# A nanobody against tetratricopeptide repeat protein 28

The target was tetratricopeptide repeat protein 28 from Osteoglossocephalai, possibly a single domain of it.

Target sequence: MKLDKSPFVVVSVIGQELLTASHQGASVVVLEAALKIGTCSLKLRGSVFSALSSAYWSLGNTEKSISYMQQDLEVAKTLGEQELDTCE

Starting nanobody, numbered sequentially rather than by an antibody scheme: QVQLQESGGGLVQAGGSLRLSCAASGTTISIYNVGWYRQAPGKERELVAGINTGGIPLYADSVKGRFTISRDNAKNTVYLQMNSLKPEDTAVYYCAVFAGPSPGLPRGALYWGQGTQVTVSS

All structures here were predicted, and every statement about binding was inferred from them, not measured.

## CDR2 and CDR3 against the target helices

In round 1, P57G/P101I/G104R underperformed in silico against the starting design, which remained the reference. In CDR3, P101 had formed a backbone hydrogen bond to target S54, while G104 and CDR2's P57 had only grazed the target. The variant could not be placed reliably, so its contacts offered no explanation, although removing prolines may have loosened both loops.

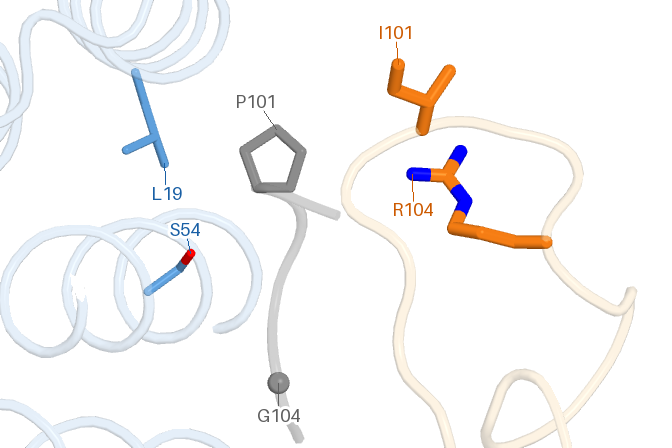
P101I and G104R near target L19 and S54, with the variant overlaid on the earlier pose (old side chains gray, new ones orange, target residues blue). These views use one predicted model apiece and draw its polar contacts as dashes; only those that persist from model to model count as bonds in the text.

Round 2 introduced I51T/I56L/L58F into CDR2, and predicted affinity decreased sharply. Binder I51 had been peripheral, but I56 had lain against target W57 and S58, and L58 against target W57, T62, I66 and M69. No dependable binding mode emerged. That largely nonpolar patch may not have accommodated a rigid phenyl ring, though any of the mutations could have been responsible.

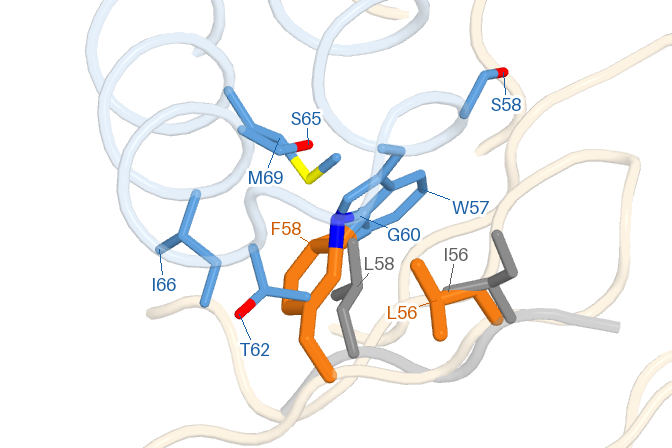
L58F and I56L beside target W57, S58, T62, I66 and M69.

The CDR3 pair S102N/G104L, in round 3, was predicted to bind far better and became the reference. Both positions had scarcely reached the target. In a shifted pose, N102 rested against target M69 and hydrogen-bonded to its backbone and to D72, while L104 covered target M69 and Q70. The longer amide and new hydrophobic side chain plausibly outweighed the losses, which included P101's hydrogen bond and the salt bridge from binder R107 to target D72.

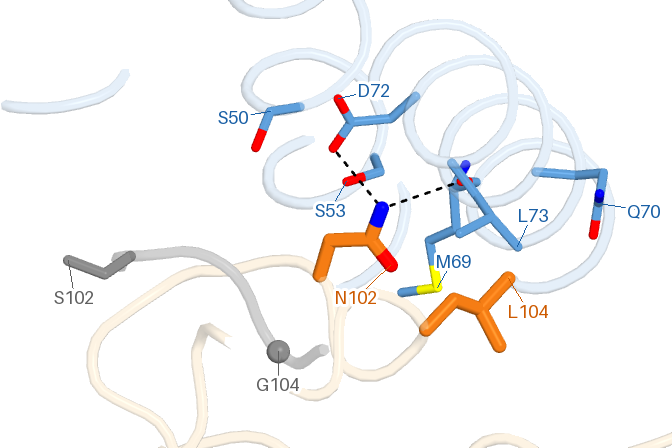
S102N and G104L near target M69, Q70 and D72, with the old binder overlaid on the new pose.

In round 4, A99E/N102S/P103S was predicted to weaken binding and was dropped. Binder position 99 made no lasting contact either way. As the pose moved, S102 exchanged asparagine's bonds for a backbone hydrogen bond to target S54. Position 103 left target W57 and M69 to hydrogen-bond with S50 and D72. These new polar contacts apparently did not make up for the old arrangement.

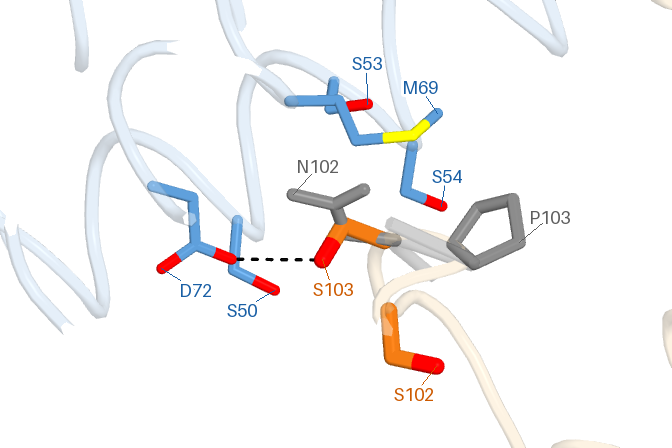
P103S and N102S near target S50, S54, M69 and D72, with the old binder overlaid on the new pose.

## Around target W57 and D72

With I56V/P103V/L105R in round 5, predicted affinity increased, and all three mutations were carried forward. V56 kept the backbone hydrogen bond and packing with target W57 but no longer reached S58. V103, like proline, lay against target W57 and M69. R105 retained contact with target L73 and formed a salt bridge to D72. Replacing leucine with a positive charge beside that carboxylate was a likely contributor, though it was not tested alone.

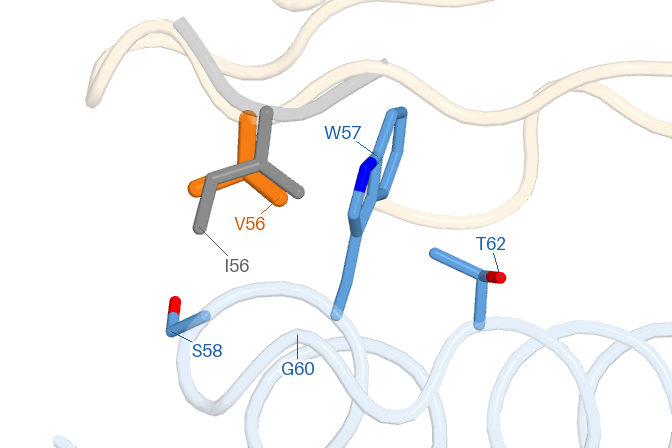
I56V beside target W57, S58, G60 and T62.

Round 6 tested L58V/Y59L/N102E, which was expected to be a much weaker binder and was set aside. Binder Y59 had merely brushed target I66, whereas L58 and N102 had been closely engaged. No credible complex was obtained. Valine may have been too short to replace leucine, and glutamate would have brought a negative charge toward target D72.

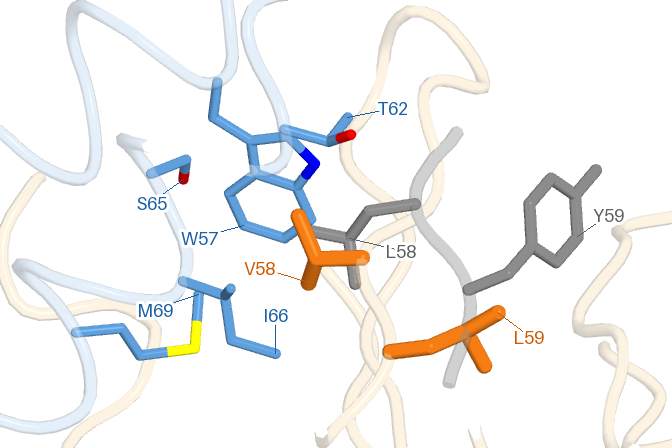
L58V and Y59L near target W57, T62, I66 and M69.

G100P/N102S/R105L, all in CDR3, underperformed badly in silico in round 7. The pose shifted, and neither P100 nor S102 held a stable contact. L105 still touched target D72 and L73 but could not form a salt bridge. Losing the polar links from positions 102 and 105 probably mattered, and proline may also have restricted the loop's shape.

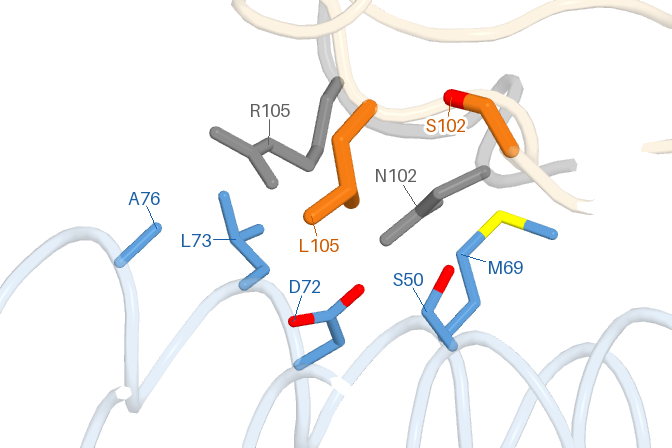
R105L and N102S near target M69, D72 and L73.

## Loop positions outside the contact surface

In round 8, T28S/A99S/P106L outperformed the reference in silico and replaced it. Position 28 lay in CDR1, and positions 99 and 106 flanked the contacting stretch of CDR3. None touched the target consistently before or after mutation, so the contacts did not explain the gain. An indirect effect on loop conformation was one possibility.

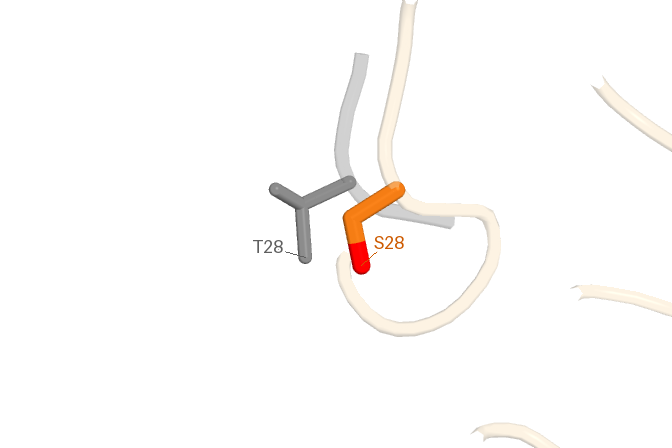
T28S, with no target residue close enough to be drawn.

## CDR2 beside target W57

Round 9 brought G50D/V56L/P57F, and predicted affinity decreased steeply, leaving the reference unchanged. Binder G50 and P57 had only skimmed target W57, while V56 had pressed against it and made a backbone hydrogen bond. The variant's placement was uncertain. Added charge and bulk may have been hard to fit around the tryptophan's broad aromatic ring.

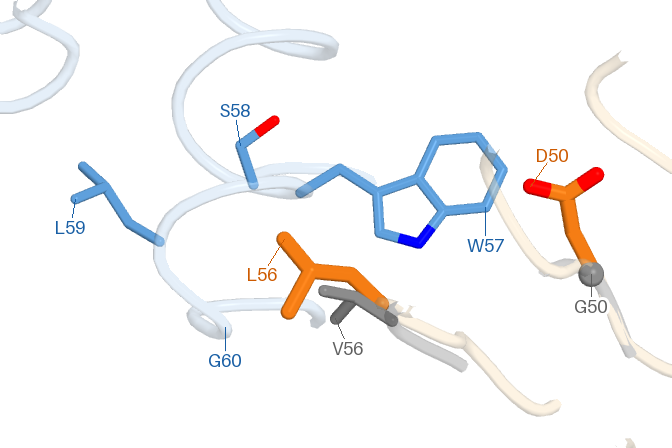
V56L and G50D near target W57, S58, L59 and G60, with the variant overlaid on the earlier pose.

In round 10, G50P/I51L/Y59S was predicted to bind far worse. The original residues had made only glancing contact, G50 and I51 with target W57 and Y59 with target I66, so lost contacts explained little. The variant found no convincing orientation. Proline, which restricts the backbone and lacks an amide hydrogen, may have distorted the strand leading into CDR2.

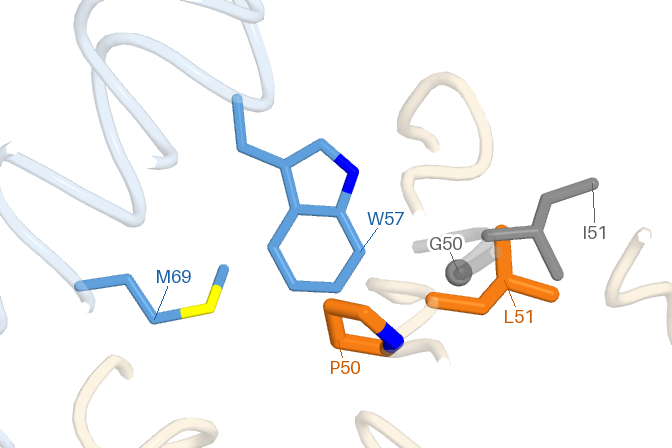
G50P and I51L near target W57 and M69.

## Position 102 and the surface around target M69

N102Q/R105V, in round 11, was predicted to weaken binding greatly. Q102 still hydrogen-bonded to target D72 and added a bond to S50, but lost both the packing and the backbone bond with target M69. V105 kept contact with target L73 without the salt bridge. Glutamine's extra methylene may have misplaced the amide, although that effect could not be separated from the lost charge.

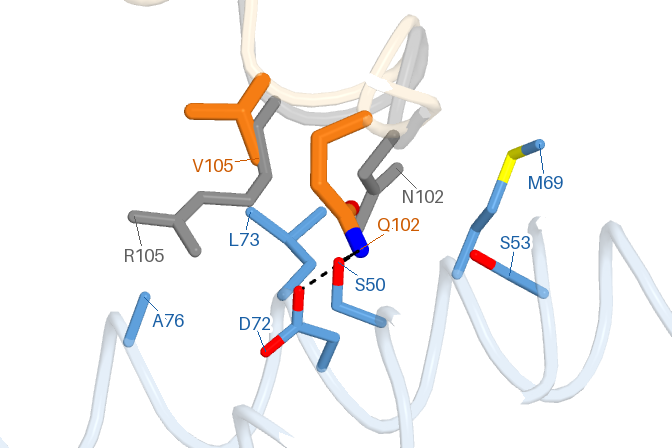
N102Q and R105V near target S50, M69, D72 and L73.

Round 12 tried L58G/N102Q, which underperformed by a wide margin in silico. Binder L58 had lain against target W57, T62 and I66, and N102 had linked target M69 and D72. With no trustworthy complex to inspect, a reasonable inference was that glycine left the hydrophobic patch uncovered while glutamine disturbed the hydrogen-bond geometry.

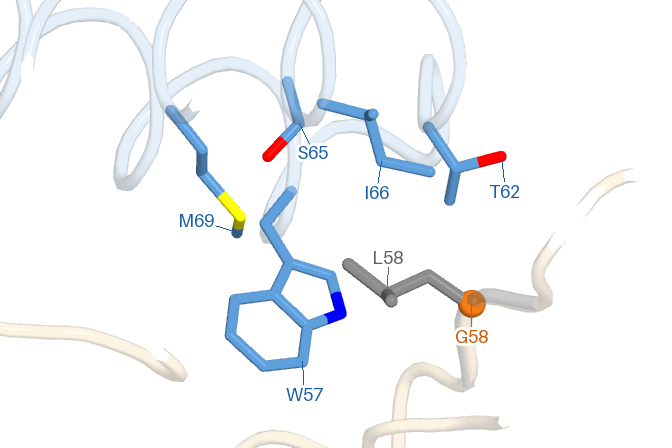
L58G near target W57, T62, I66 and M69, with the variant overlaid on the earlier pose.

For V56I/N102Q/V103A in round 13, predicted affinity decreased markedly. I56 kept its hold on target W57 and extended to S58 and G60. The pose shifted, however, leaving Q102 in faint contact with target S54 and moving A103 from target W57 and M69 to S53 and S54. A new salt bridge between framework E44 and target K77 apparently could not offset the displacement of CDR3.

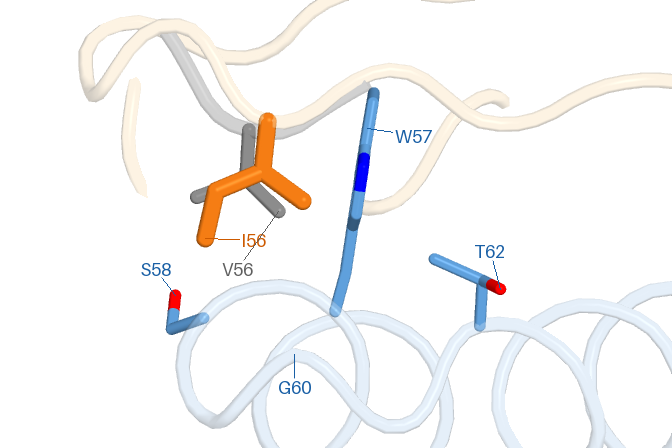
V56I with target W57, S58, G60 and T62.

Round 14's V56I/N102G/R105S was expected to be a far weaker binder. I56 again spread across target W57, S58 and G60, and binder R107 gained contact with target A76. But G102 made no persistent contact, and S105 touched only target L73. The overall pose held, suggesting that the missing bonds to target M69 and D72 were costly even without a reorientation.

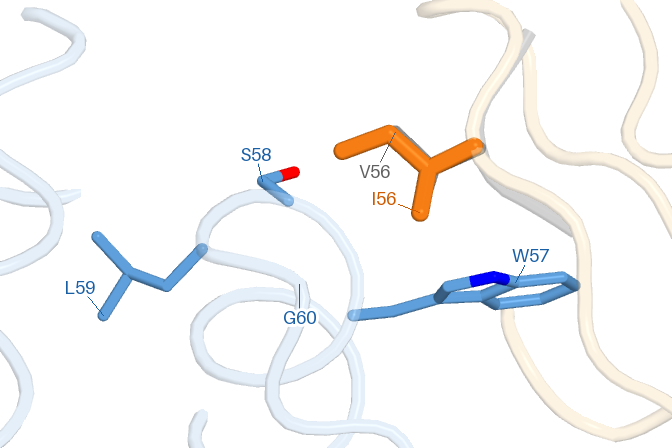
V56I beside target W57, S58, L59 and G60.

In round 15, V56I/P101R/N102G was predicted to bind much worse. I56 made its broader contacts, and R101 traded proline's packing against target S50 and S54 for contact with T20 and a backbone hydrogen bond to S54. In the altered pose G102 hardly met the target, L104 lost target Q70, and R105 lost target L73. Keeping arginine at position 105 was thus not enough in this combination.

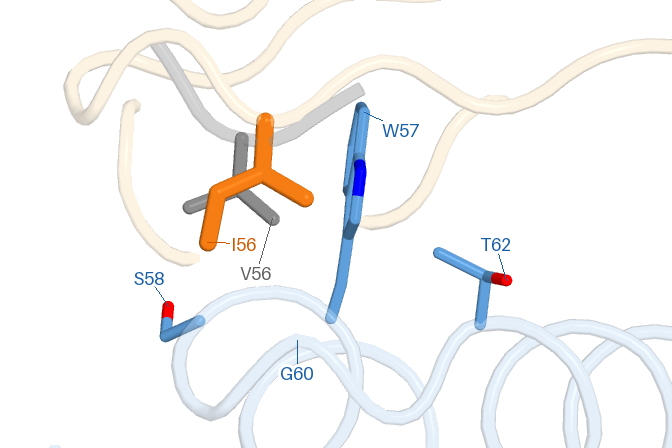
V56I near target W57, S58, G60 and T62.

## Side-chain space along CDR2 and CDR3

I51W/N102Y/R105M, in round 16, was predicted to weaken binding severely. Binder I51 had sat at the edge of target W57, while N102 and R105 had both engaged target D72. The variant could not be positioned with confidence. Methionine removed the complementary charge, and tyrosine was probably too large to reproduce asparagine's hydrogen bonds.

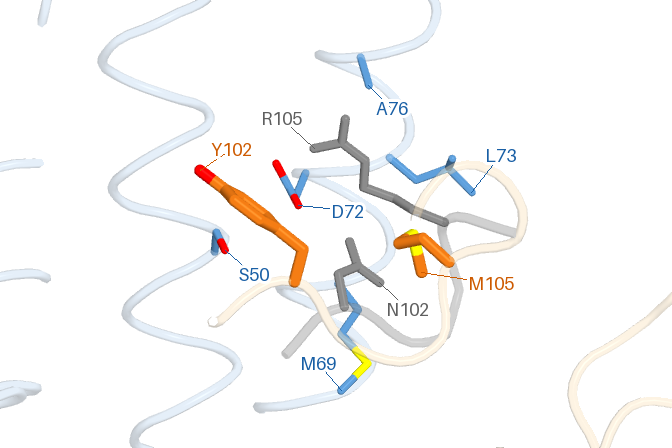
N102Y and R105M near target M69, D72 and L73, with the variant overlaid on the earlier pose.

Round 17 examined L58H/L104Y, and predicted affinity decreased substantially. Both leucines had supplied nonpolar packing, L58 against target W57, T62 and I66, and L104 against target M69 and Q70. No reliable new contacts could be assigned. Flat, more polar rings may have matched these surfaces less well than branched aliphatic side chains.

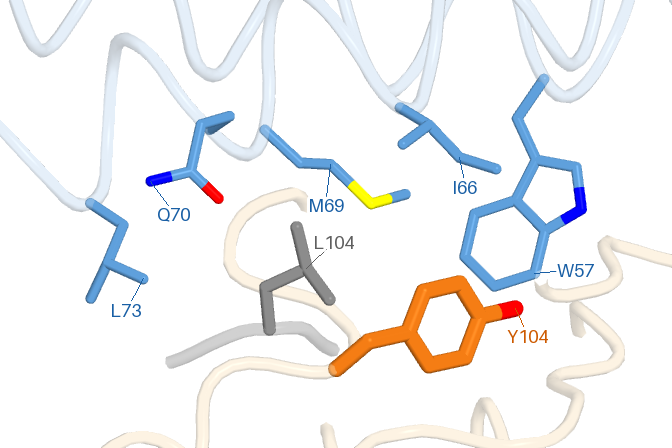
L104Y near target W57, I66, M69, Q70 and L73, with the variant overlaid on the earlier pose.

In round 18, G50I/N52Q/N102W greatly underperformed the reference in silico. Binder N52 had leaned against target W57, with G50 just within reach of it, and N102 had bonded to target M69 and D72. The binding mode was unresolved. Every mutation added volume, so crowding was plausible, as was a penalty for losing the amide at position 102.

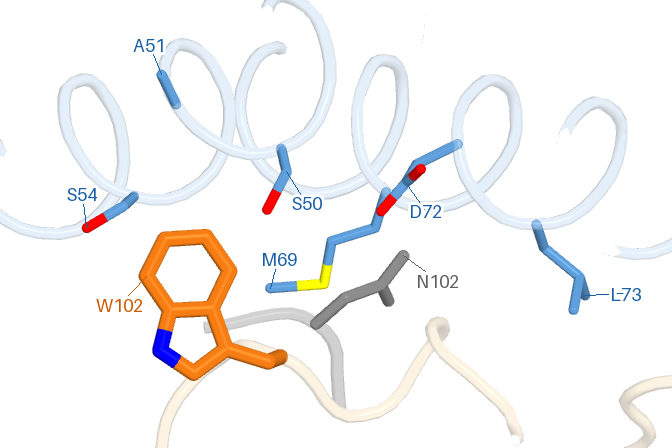
N102W near target S50, S54, M69, D72 and L73.

## The interface as a whole

The best design was the reference established in round 8. It carried T28S/I56V/A99S/S102N/P103V/G104L/L105R/P106L and was predicted to bind far better than the starting nanobody, with a confidently modelled interface.

Final sequence: QVQLQESGGGLVQAGGSLRLSCAASGTSISIYNVGWYRQAPGKERELVAGINTGGVPLYADSVKGRFTISRDNAKNTVYLQMNSLKPEDTAVYYCAVFSGPNVLRLRGALYWGQGTQVTVSS

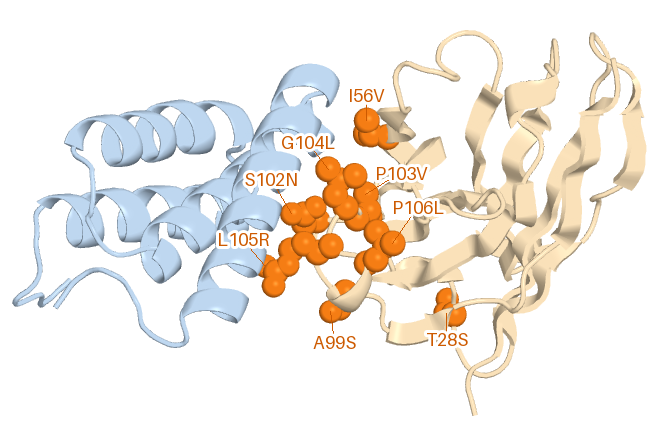
The whole final complex, with the target pale blue, the binder pale orange and side chains that differ from the start shown as orange spheres.

The predictions favored a binder that surrounded target W57 and M69 with close packing while giving target D72 polar partners. Binder N33, N52, V56, L58 and V103 enclosed the tryptophan, with V56 adding a backbone hydrogen bond and L58 extending to target T62 and I66. In CDR3, the preferred pattern was proline at 101 against target S50 and S54, asparagine at 102 bonding to the M69 backbone and D72, aliphatic residues at 103 and 104 over M69, and arginine at 105 paired with D72.

The predictions disfavored every variant that replaced binder N102, whether with a smaller, longer, acidic or aromatic residue. The same held for variants that replaced L58, P101 or R105, or put a side chain at binder G50. Because mutations always came in groups, these preferences were inferred from combinations. Overall, the predictions favored compact aliphatic packing, a precisely placed amide and a complementary positive charge over added aromatic bulk.